The target is a bacterial protein annotated as an antibiotic biosynthesis monooxygenase, and the binder is an antibody Fv.

Target sequence: MERPVILERAIFAIKPGQAKDFEAAFAKAGPLIRAAKGCVQADMRPGIENPDSYILLVLWESVDDHMKGFRESPAFTEWRALLGPHFASPPAMEHYAEPL

Starting Fv: VH: EVQLVQSGAEVKKPGESLKISCKGSGYNFAYSFIGWVRQMPGKGLEWMGVIYPADSDTRYSPSFQGQVTISADKSISTAYLQWSSLKASDTAMYYCARDLFDFFFGYIDPDPVVWGKGTTVTVSS VL: QSVLTQPPSASGTPGQRVTISCSGSSSNIGARSVYWYQQLPGTAPKLFIYRNSNRPSGVPDRFSGSKSGTSASLAISGLRSEDEADYYCAAVDSSLFTLVFGTGTKVTVL

This is the structural model for those sequences.
């Protein structure tokens, strides 16, 4: 039986004028997280009401696959280096349990 | 077991340099954040800054920017806090902590947060 | 030099409920989760509450946290002598891009 997946939700506030550069950086960074062990799906979406705000939604097989697997890997180091320069503030990140 | 072992107590004079250390074991040191916290005698906790050892990305509290240097040597799993010229006001307890502040995620993970026992620094004439 | 404001002290007798306030701003508590640390005399701080109201494994359920607006509160119900310690709130400050601690509260058990 398949185990229920959990959701990572991360909100990124991007420096004014850098949204397109951030999107280009995610084109390079996206494959890193999508290839991570336990990553089922990862999608980055720009905000409609605030185009400098972005939401990342990632389905993980477990919180540990995200926080110990991916976060503690060379892929995360590259992920941080690509995306971090564009942040206006620290991302807001939380995990959510399987769907009801 | 995850442990942070800090260097021993220091007694120094104003104007002297100092480098104190925090050695991590039981985890992949390069890929976890190491933060530094000051506690002056009888005072509260002050966040000083943080380093990500894998690429030495470092962030300082505004109060400590230019006052100290945070560094790491991942080949020996050790983070450092360094002064070029100590002041009497640097007299304090200094803690290192693993993953106290993940400045990329803005998240404090309760399971991997580990504190060293602290290093007492006394600066007096 | 942002700091979260706490009362310097709080006290109670064994069995009483003690609450500790933590006052911040829209850039820290108003925007981010609140954490609480216990510091026993001569020891490093220990995480007691994370993400406003959650307890790590091993922390008694008589410790509870809450947040409203730009303020947070730690409650200790059924106060015990071993609860005598300093307590610090903490939060990320989104505008400073830093972690900030509260001023600390000494809890005394009478």
């Amino acid at each position: 039986m398949e185990r229920p997946v959990i959701l990572e939700r991360a909100i990124f506030a991007i420096k004014p004028g850098q949204a397109k550069d951030f999107e280009a950086a995610f084109a390079k960074a996206g494959p890193l997280i999508r290839a991570a062990k336990g990553c089922v799906q990862a999608d980055m979406r720009p905000g409609i009401e605030n185009p400098d705000s972005y939401i990342l939604l990632v389905l993980w097989e477990s919180v540990d696959d995200h926080m110990k697997g991916f976060r503690e890997s060379p892929a995360f180091t590259e992920w941080r280096a690509l995306l971090g320069p564009h942040f206006a503030s620290p991302p807001a990140m939380e995990h959510y349990a399987e769907p009801l | 077991e995850v442990q942070l072992v800090q260097s021993g107590a220091e007694v120094k004079k104003p104007g002297e340099s100092l480098k104190i250390s925090c050695k991590g074991s039981g985890y992949n040191f390069a890929y976890s954040f190491i933060g530094w916290v000051r506690q002056m005698p009888g005072k509260g906790l002050e966040w000083m800054g943080v380093i990500y050892p894998a690429d030495s990305d470092t962030r300082y509290s505004p109060s400590f920017q230019g006052q100290v240097t945070i560094s790491a040597d991942k080949s020996i799993s050790t983070a450092y806090l360094q002064w070029s010229s100590l002041k009497a006001s640097d007299t304090a307890m200094y803690y290192c902590a693993r993953d106290l502040f993940d400045f990329f995620f803005g998240y404090i993970d309760p399971d991997p947060v580990v504190w060293g026992k602290g290093t007492t620094v006394t600066v007096s004439s | 030099q942002s700091v979260l404001t706490q009362p310097p002290s709080a006290s109670g007798t064994p069995g009483q409920r003690v609450t500790i306030s933590c006052s911040g701003s829209s850039s820290n508590i108003g925007a981010r989760s609140v954490y609480w640390y216990q510091q026993l005399p001569g020891t490093a701080p220990k995480l007691f509450i994370y993400r406003n109201s959650n307890r790590p494994s091993g922390v008694p359920d008589r410790f509870s946290g809450s947040k409203s607006g730009t303020s947070a509160s730690l409650a200790i119900s059924g106060l015990r002598s071993e609860d005598e310690a300093d307590y610090y709130c903490a939060a990320v400050d989104s505008s400073l891009f830093t972690l900030v601690f509260g001023t600390g509260t000494k809890v005394t058990v009478l």

The site on the target comprises a largely helical stretch from H66 to R80, a loop from F87 to P91, and a strand from A92 to H95. Numbering is sequential along each chain rather than by an antibody scheme. All structures and outcomes here are computed, not measured in an assay. Each candidate is compared with the parent sequence, the best design up to that point.

## Candidate 1

Predicted binding after heavy-chain Y31→T and F104→W is reduced. In CDR-H1, T31 hydrogen-bonds to the target backbone at R71 and E72 but gives up the tyrosine's packing on S73 and P74. In CDR-H3, W104 keeps target R80 and F87 and reaches G84, but loses F76 and W79. Either change could be responsible.

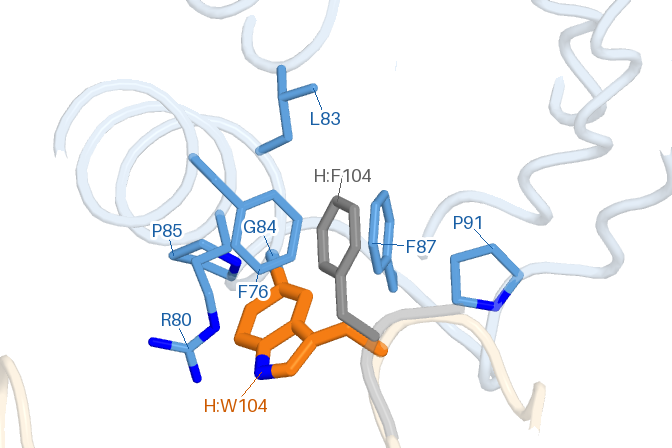
Heavy-chain F104→W near target F76, R80 and F87, with the old side chain gray, the new one orange and target residues blue. Throughout, dashed lines are the polar contacts of just the one model drawn; the text goes by what most predictions agree on, which may be fewer bonds.

## Candidate 2

What heavy-chain F104→S and light-chain A31→S produce is tighter predicted binding. S104 gives up target W79 and F87 but still touches F76 and R80, and gains a hydrogen bond to R80. Heavy-chain F101 also settles against target P90. Light-chain position 31 has no lasting contact before or after, although this pairing cannot separate the two effects. Both changes enter the parent sequence.

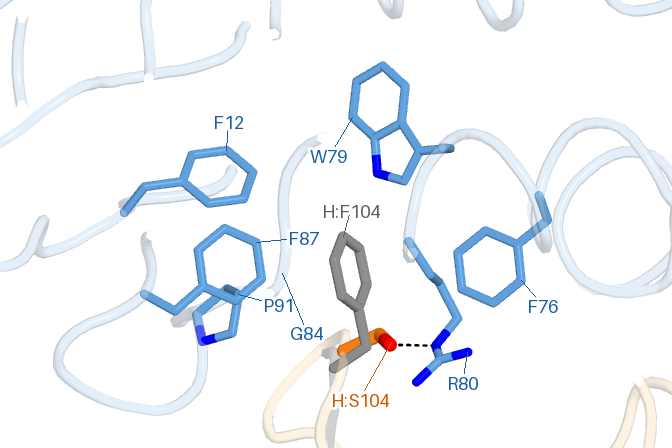
Heavy-chain F104→S near target F76, W79, R80 and F87.

## Candidate 3

Consider light-chain R32→S, which worsens modelled binding. This CDR-L1 arginine lies against target P90 and hydrogen-bonds to the backbone of P90 and P91. Serine keeps none of this, probably because it is too short to reach.

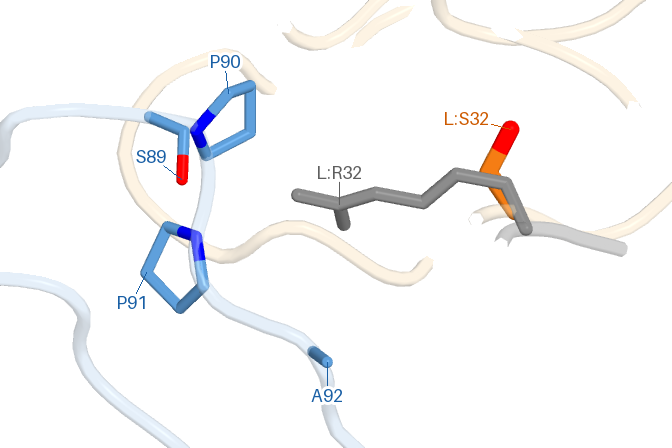
Light-chain R32→S beside target P90 and P91.

## Candidate 4

With heavy-chain S104→K and light-chain F97→I, predicted binding is greatly reduced. The complex cannot be modelled reliably, so the new contacts are unknown. Lysine would bring a positive charge near target R80, while isoleucine removes a CDR-L3 ring that covers target F87 through P90. The two effects are confounded.

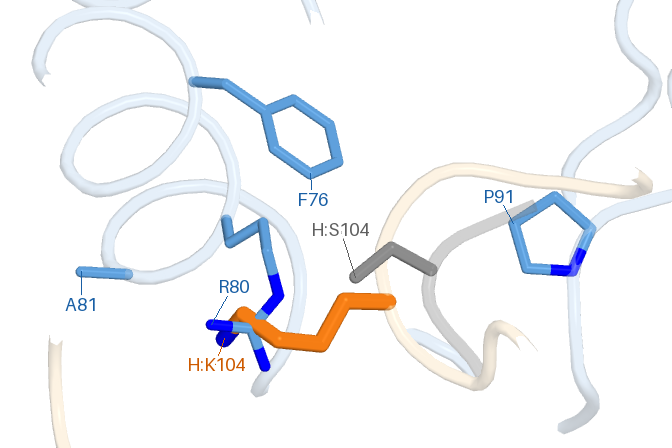
Heavy-chain S104→K laid onto the parent's pose, near target F76 and R80.

## Candidate 5

Heavy-chain A54→P and D57→F, both in CDR-H2, produce much weaker predicted binding. P54 only grazes target T77, which alanine packs against. F57 rests on target R80 but cannot form the aspartate's salt bridge, and heavy-chain S104 loses its hydrogen bond to R80 too. Lost polar pairing is a plausible cause, though the proline may contribute.

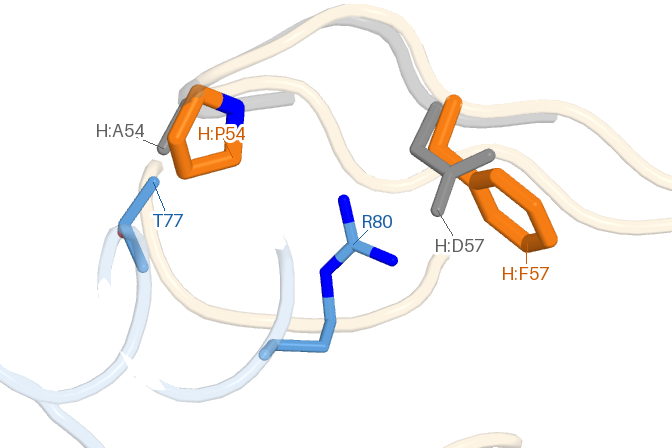
Heavy-chain D57→F and A54→P with target T77 and R80.

## Candidate 6

Consider heavy-chain F105→R, which sharply worsens modelled binding. The phenylalanine sits among target H66, M67, R71, F76 and M93, whereas arginine finds no stable partner. A positive charge probably suits this largely nonpolar pocket poorly, particularly with R71 at its edge.

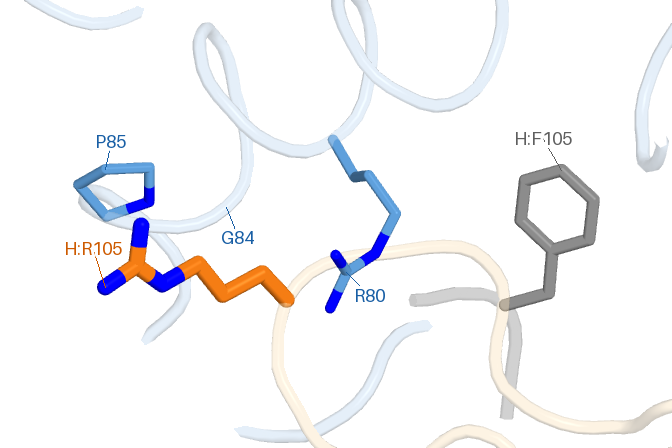
Heavy-chain F105→R with the old binder laid onto the new pose, showing target R80, G84 and P85.

## Candidate 7

Predicted binding after heavy-chain S104→F and light-chain R32→G is greatly reduced. F104 merely brushes target R80, F87 and P91, without serine's hydrogen bond, and G32 releases target P90 and P91. Heavy-chain F105 also loses target H66 and M67, suggesting that the paired changes disturb the fit beyond their own positions.

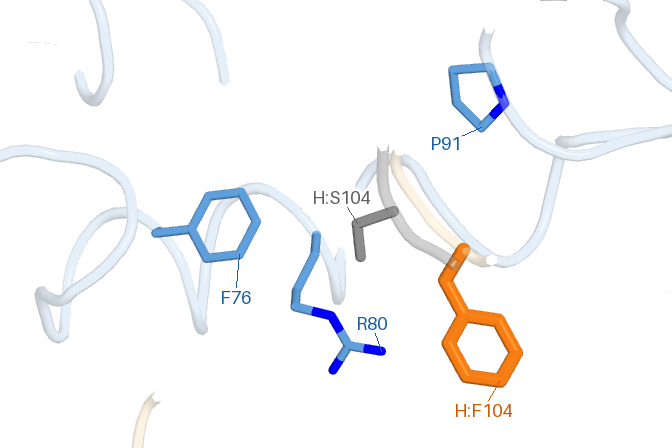
Heavy-chain S104→F near target F76, R80 and P91.

## Candidate 8

What heavy-chain D57→E produces is essentially unaltered predicted binding. Glutamate preserves the salt bridge to target R80, although heavy-chain Y52 slips off target F76. The charge appears to matter more than the exact length of the side chain. The parent sequence keeps D57.

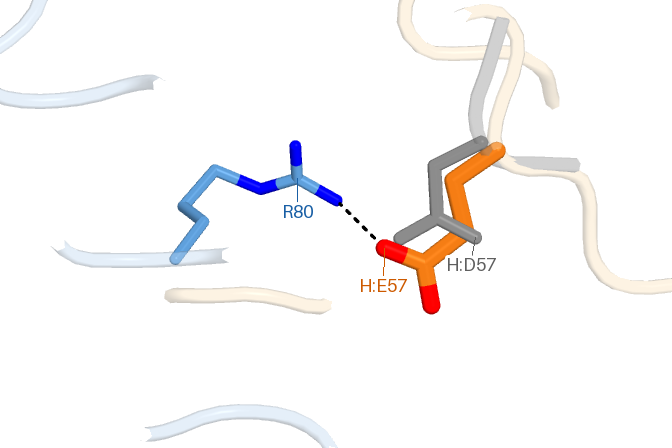
Heavy-chain D57→E facing target R80.

## Candidate 9

Consider heavy-chain S104→K alone, which severely worsens modelled binding. No dependable arrangement of the complex emerges. Replacing a small hydrogen-bonding partner of target R80 with a long, like-charged side chain is a likely cause. This change is enough to account for candidate 4, leaving the effect of light-chain F97→I unresolved.

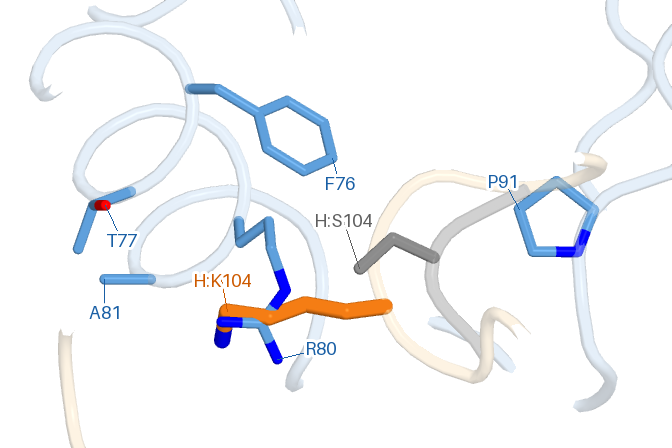
Heavy-chain S104→K laid onto the parent's pose, near target F76, T77 and R80.

## Candidate 10

With light-chain R32→G alone, predicted binding is reduced. As with serine, the contacts to target P90 and P91 disappear, and here heavy-chain F101 also leaves P90. The loss is smaller than in candidate 7, suggesting that heavy-chain S104→F adds to the cost there.

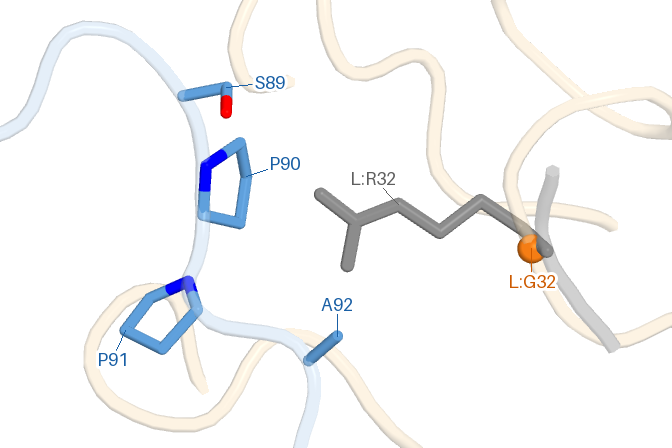
Light-chain R32→G beside target P90 and P91.

## Candidate 11

Heavy-chain D57→W produces much weaker predicted binding. The model gives no trustworthy placement, so contacts cannot explain the result directly. Tryptophan is bulky and cannot form the salt bridge to target R80. Taken with the phenylalanine and glutamate variants, this points to a preference for an acid.

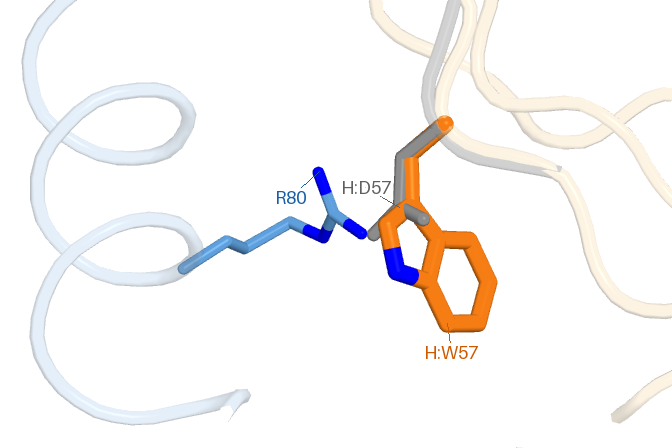
Heavy-chain D57→W laid onto the parent's pose, beside target R80.

## Candidate 12

Consider heavy-chain P112→K, which improves modelled binding. The CDR-H3 proline has no persistent target contact, but lysine forms a salt bridge with target E72 and a hydrogen bond to the M67 backbone. Heavy-chain Y31 and F33 gain contacts with target R71, while heavy-chain S104 leaves target F76. Pairing a positive charge with an acidic residue probably drives the gain. K112 joins the parent sequence.

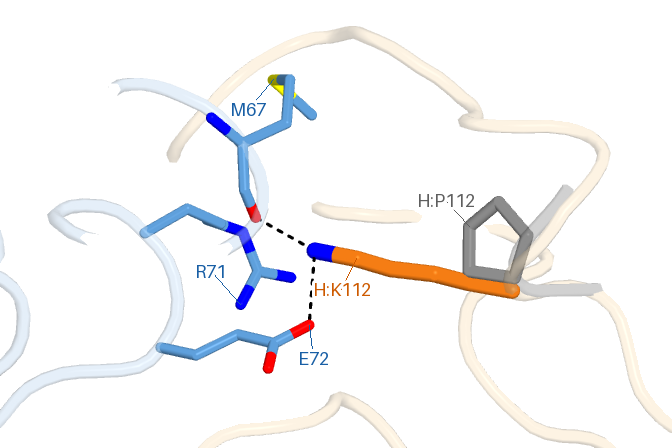
Heavy-chain P112→K with target M67, R71 and E72.

## Candidate 13

Predicted binding after heavy-chain S104→F alone is reduced. The ring packs against target F76, R80, G84 and F87, but the hydrogen bond to R80 goes, as does the contact of heavy-chain F101 with target P90. Broader packing does not appear to compensate, which supports a role for serine in candidate 2.

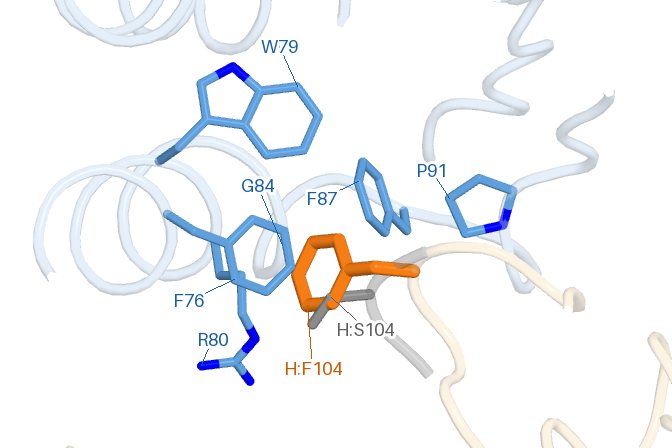
Heavy-chain S104→F near target F76, R80, G84 and F87.

## Candidate 14

What heavy-chain Y107→Q produces is tighter predicted binding. The CDR-H3 tyrosine lies against target M67, M93 and H95. Glutamine keeps only M93 but hydrogen-bonds to its backbone. Heavy-chain G106 gains a backbone-to-backbone hydrogen bond with the same residue, and heavy-chain D109 forms a salt bridge with target K68. The slimmer, polar side chain may let the loop pair with the target strand. Q107 is carried forward.

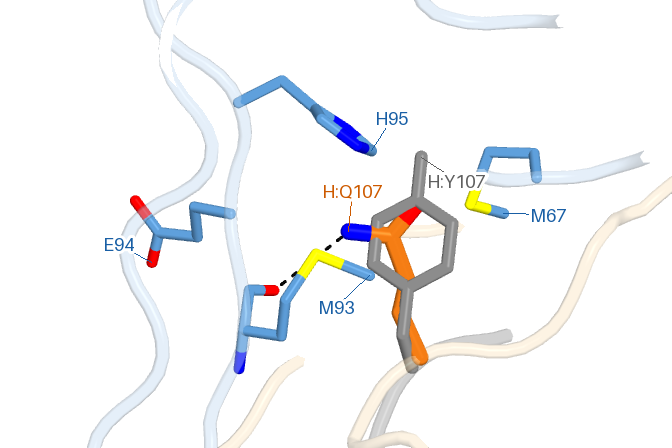
Heavy-chain Y107→Q with target M67, M93 and H95.

## Candidate 15

Consider heavy-chain S104→W, which greatly worsens modelled binding. Tryptophan covers target F76, R80, G84 and F87 but loses the hydrogen bond to R80. Heavy-chain Y31, F33 and Y52 each lose some packing, although new hydrogen bonds appear elsewhere. The large ring may shift the Fv on the site.

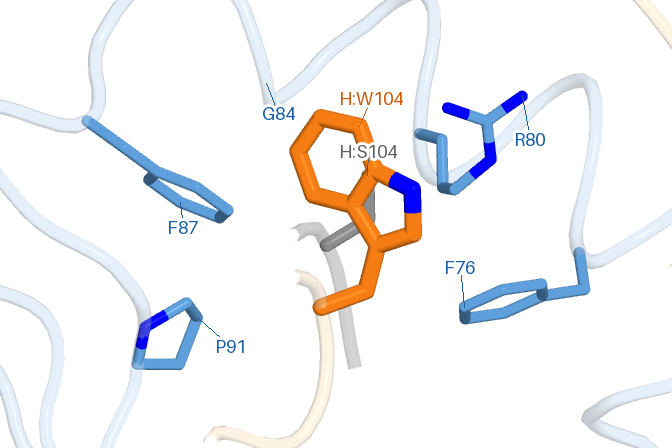
Heavy-chain S104→W near target F76, R80, G84 and F87.

## Candidate 16

With heavy-chain Y31→G, predicted binding is reduced. The backbone hydrogen bond to target R71 survives, but packing on E72 and P74 is lost, and heavy-chain Y52 loses its hydrogen bond to target T77. CDR-H3 gains some packing, apparently too little to compensate. Together with candidate 1, this suggests the ring helps seat CDR-H1.

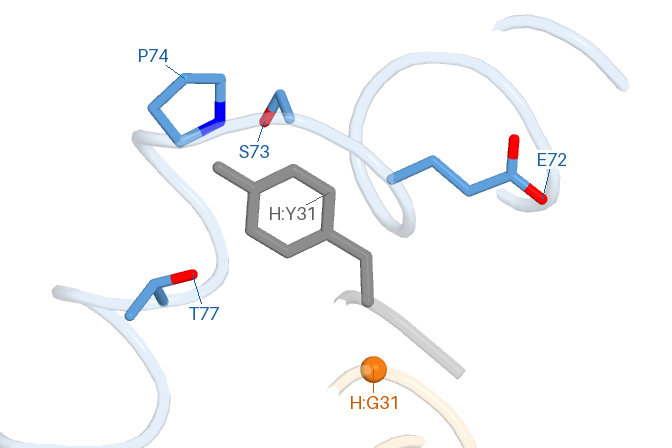
Heavy-chain Y31→G beside target E72, S73 and P74.

## Candidate 17

Heavy-chain S104→G produces much weaker predicted binding. Glycine only skims target R80, F87 and P91, with no hydrogen bond to R80. Heavy-chain G106 loses its bond to target M93, and heavy-chain K112 comes near the like-charged target R71. Small size alone is evidently insufficient: serine's hydroxyl probably matters, and glycine may also loosen the loop.

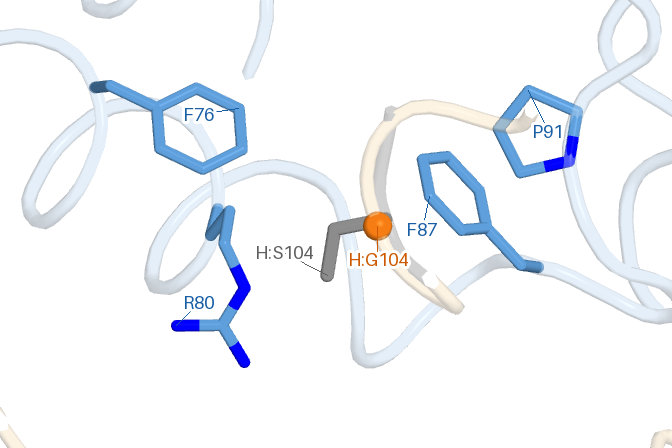
Heavy-chain S104→G near target F76, R80, F87 and P91.

## Candidate 18

Consider heavy-chain Y52→D, which worsens modelled binding. Aspartate gains a salt bridge to target R80 but abandons the CDR-H2 tyrosine's packing on F76 and T77 and its hydrogen bond to T77. Heavy-chain D99 also loses its salt bridge to target R71. With heavy-chain D55 and D57 already paired to R80, another acid probably adds little.

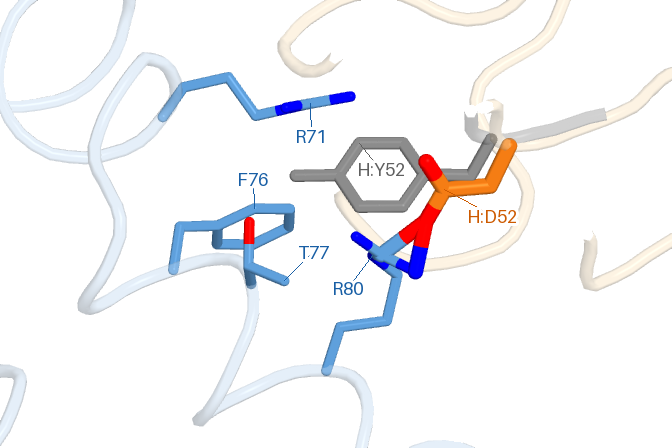
Heavy-chain Y52→D with target R71, F76, T77 and R80.

## Final design and target preferences

The best design is candidate 14, carrying heavy-chain F104→S, Y107→Q and P112→K and light-chain A31→S. Its predicted binding is far better than that of the starting Fv, and its interface is modelled with confidence.

Final Fv: VH: EVQLVQSGAEVKKPGESLKISCKGSGYNFAYSFIGWVRQMPGKGLEWMGVIYPADSDTRYSPSFQGQVTISADKSISTAYLQWSSLKASDTAMYYCARDLFDFSFGQIDPDKVVWGKGTTVTVSS VL: QSVLTQPPSASGTPGQRVTISCSGSSSNIGSRSVYWYQQLPGTAPKLFIYRNSNRPSGVPDRFSGSKSGTSASLAISGLRSEDEADYYCAAVDSSLFTLVFGTGTKVTVL

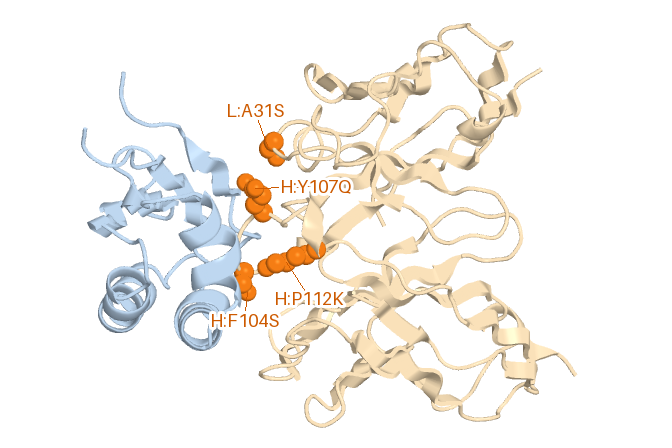
The final complex, with the target pale blue, the binder pale orange and side chains that differ from the start as orange spheres.

The predictions favor complementary charges along the target's helical stretch. Target R80 pairs with heavy-chain D55 and an acid, D or E, at heavy-chain 57, while serine outperforms every alternative tried beside it at heavy-chain 104. Target E72 suits a lysine at heavy-chain 112. Target R71 pairs with heavy-chain D99 and D102, and target K68 with heavy-chain D109 and D111, though these four acids are untested.

Aromatic rings are favored at heavy-chain 105, in the pocket around target M67, F76 and M93, and at heavy-chain 31 and 52, against the helical surface. The target's loop and strand offer backbone hydrogen bonds, best met here by light-chain R32 at P90 and P91 and heavy-chain Q107 at M93. Light-chain F97 covers the loop, but its contribution is not isolated.

The predictions disfavor a positive charge at heavy-chain 104 or 105, a ring at heavy-chain 57 or 104, glycine at heavy-chain 104, and shortening light-chain R32 or heavy-chain Y31 or Y52.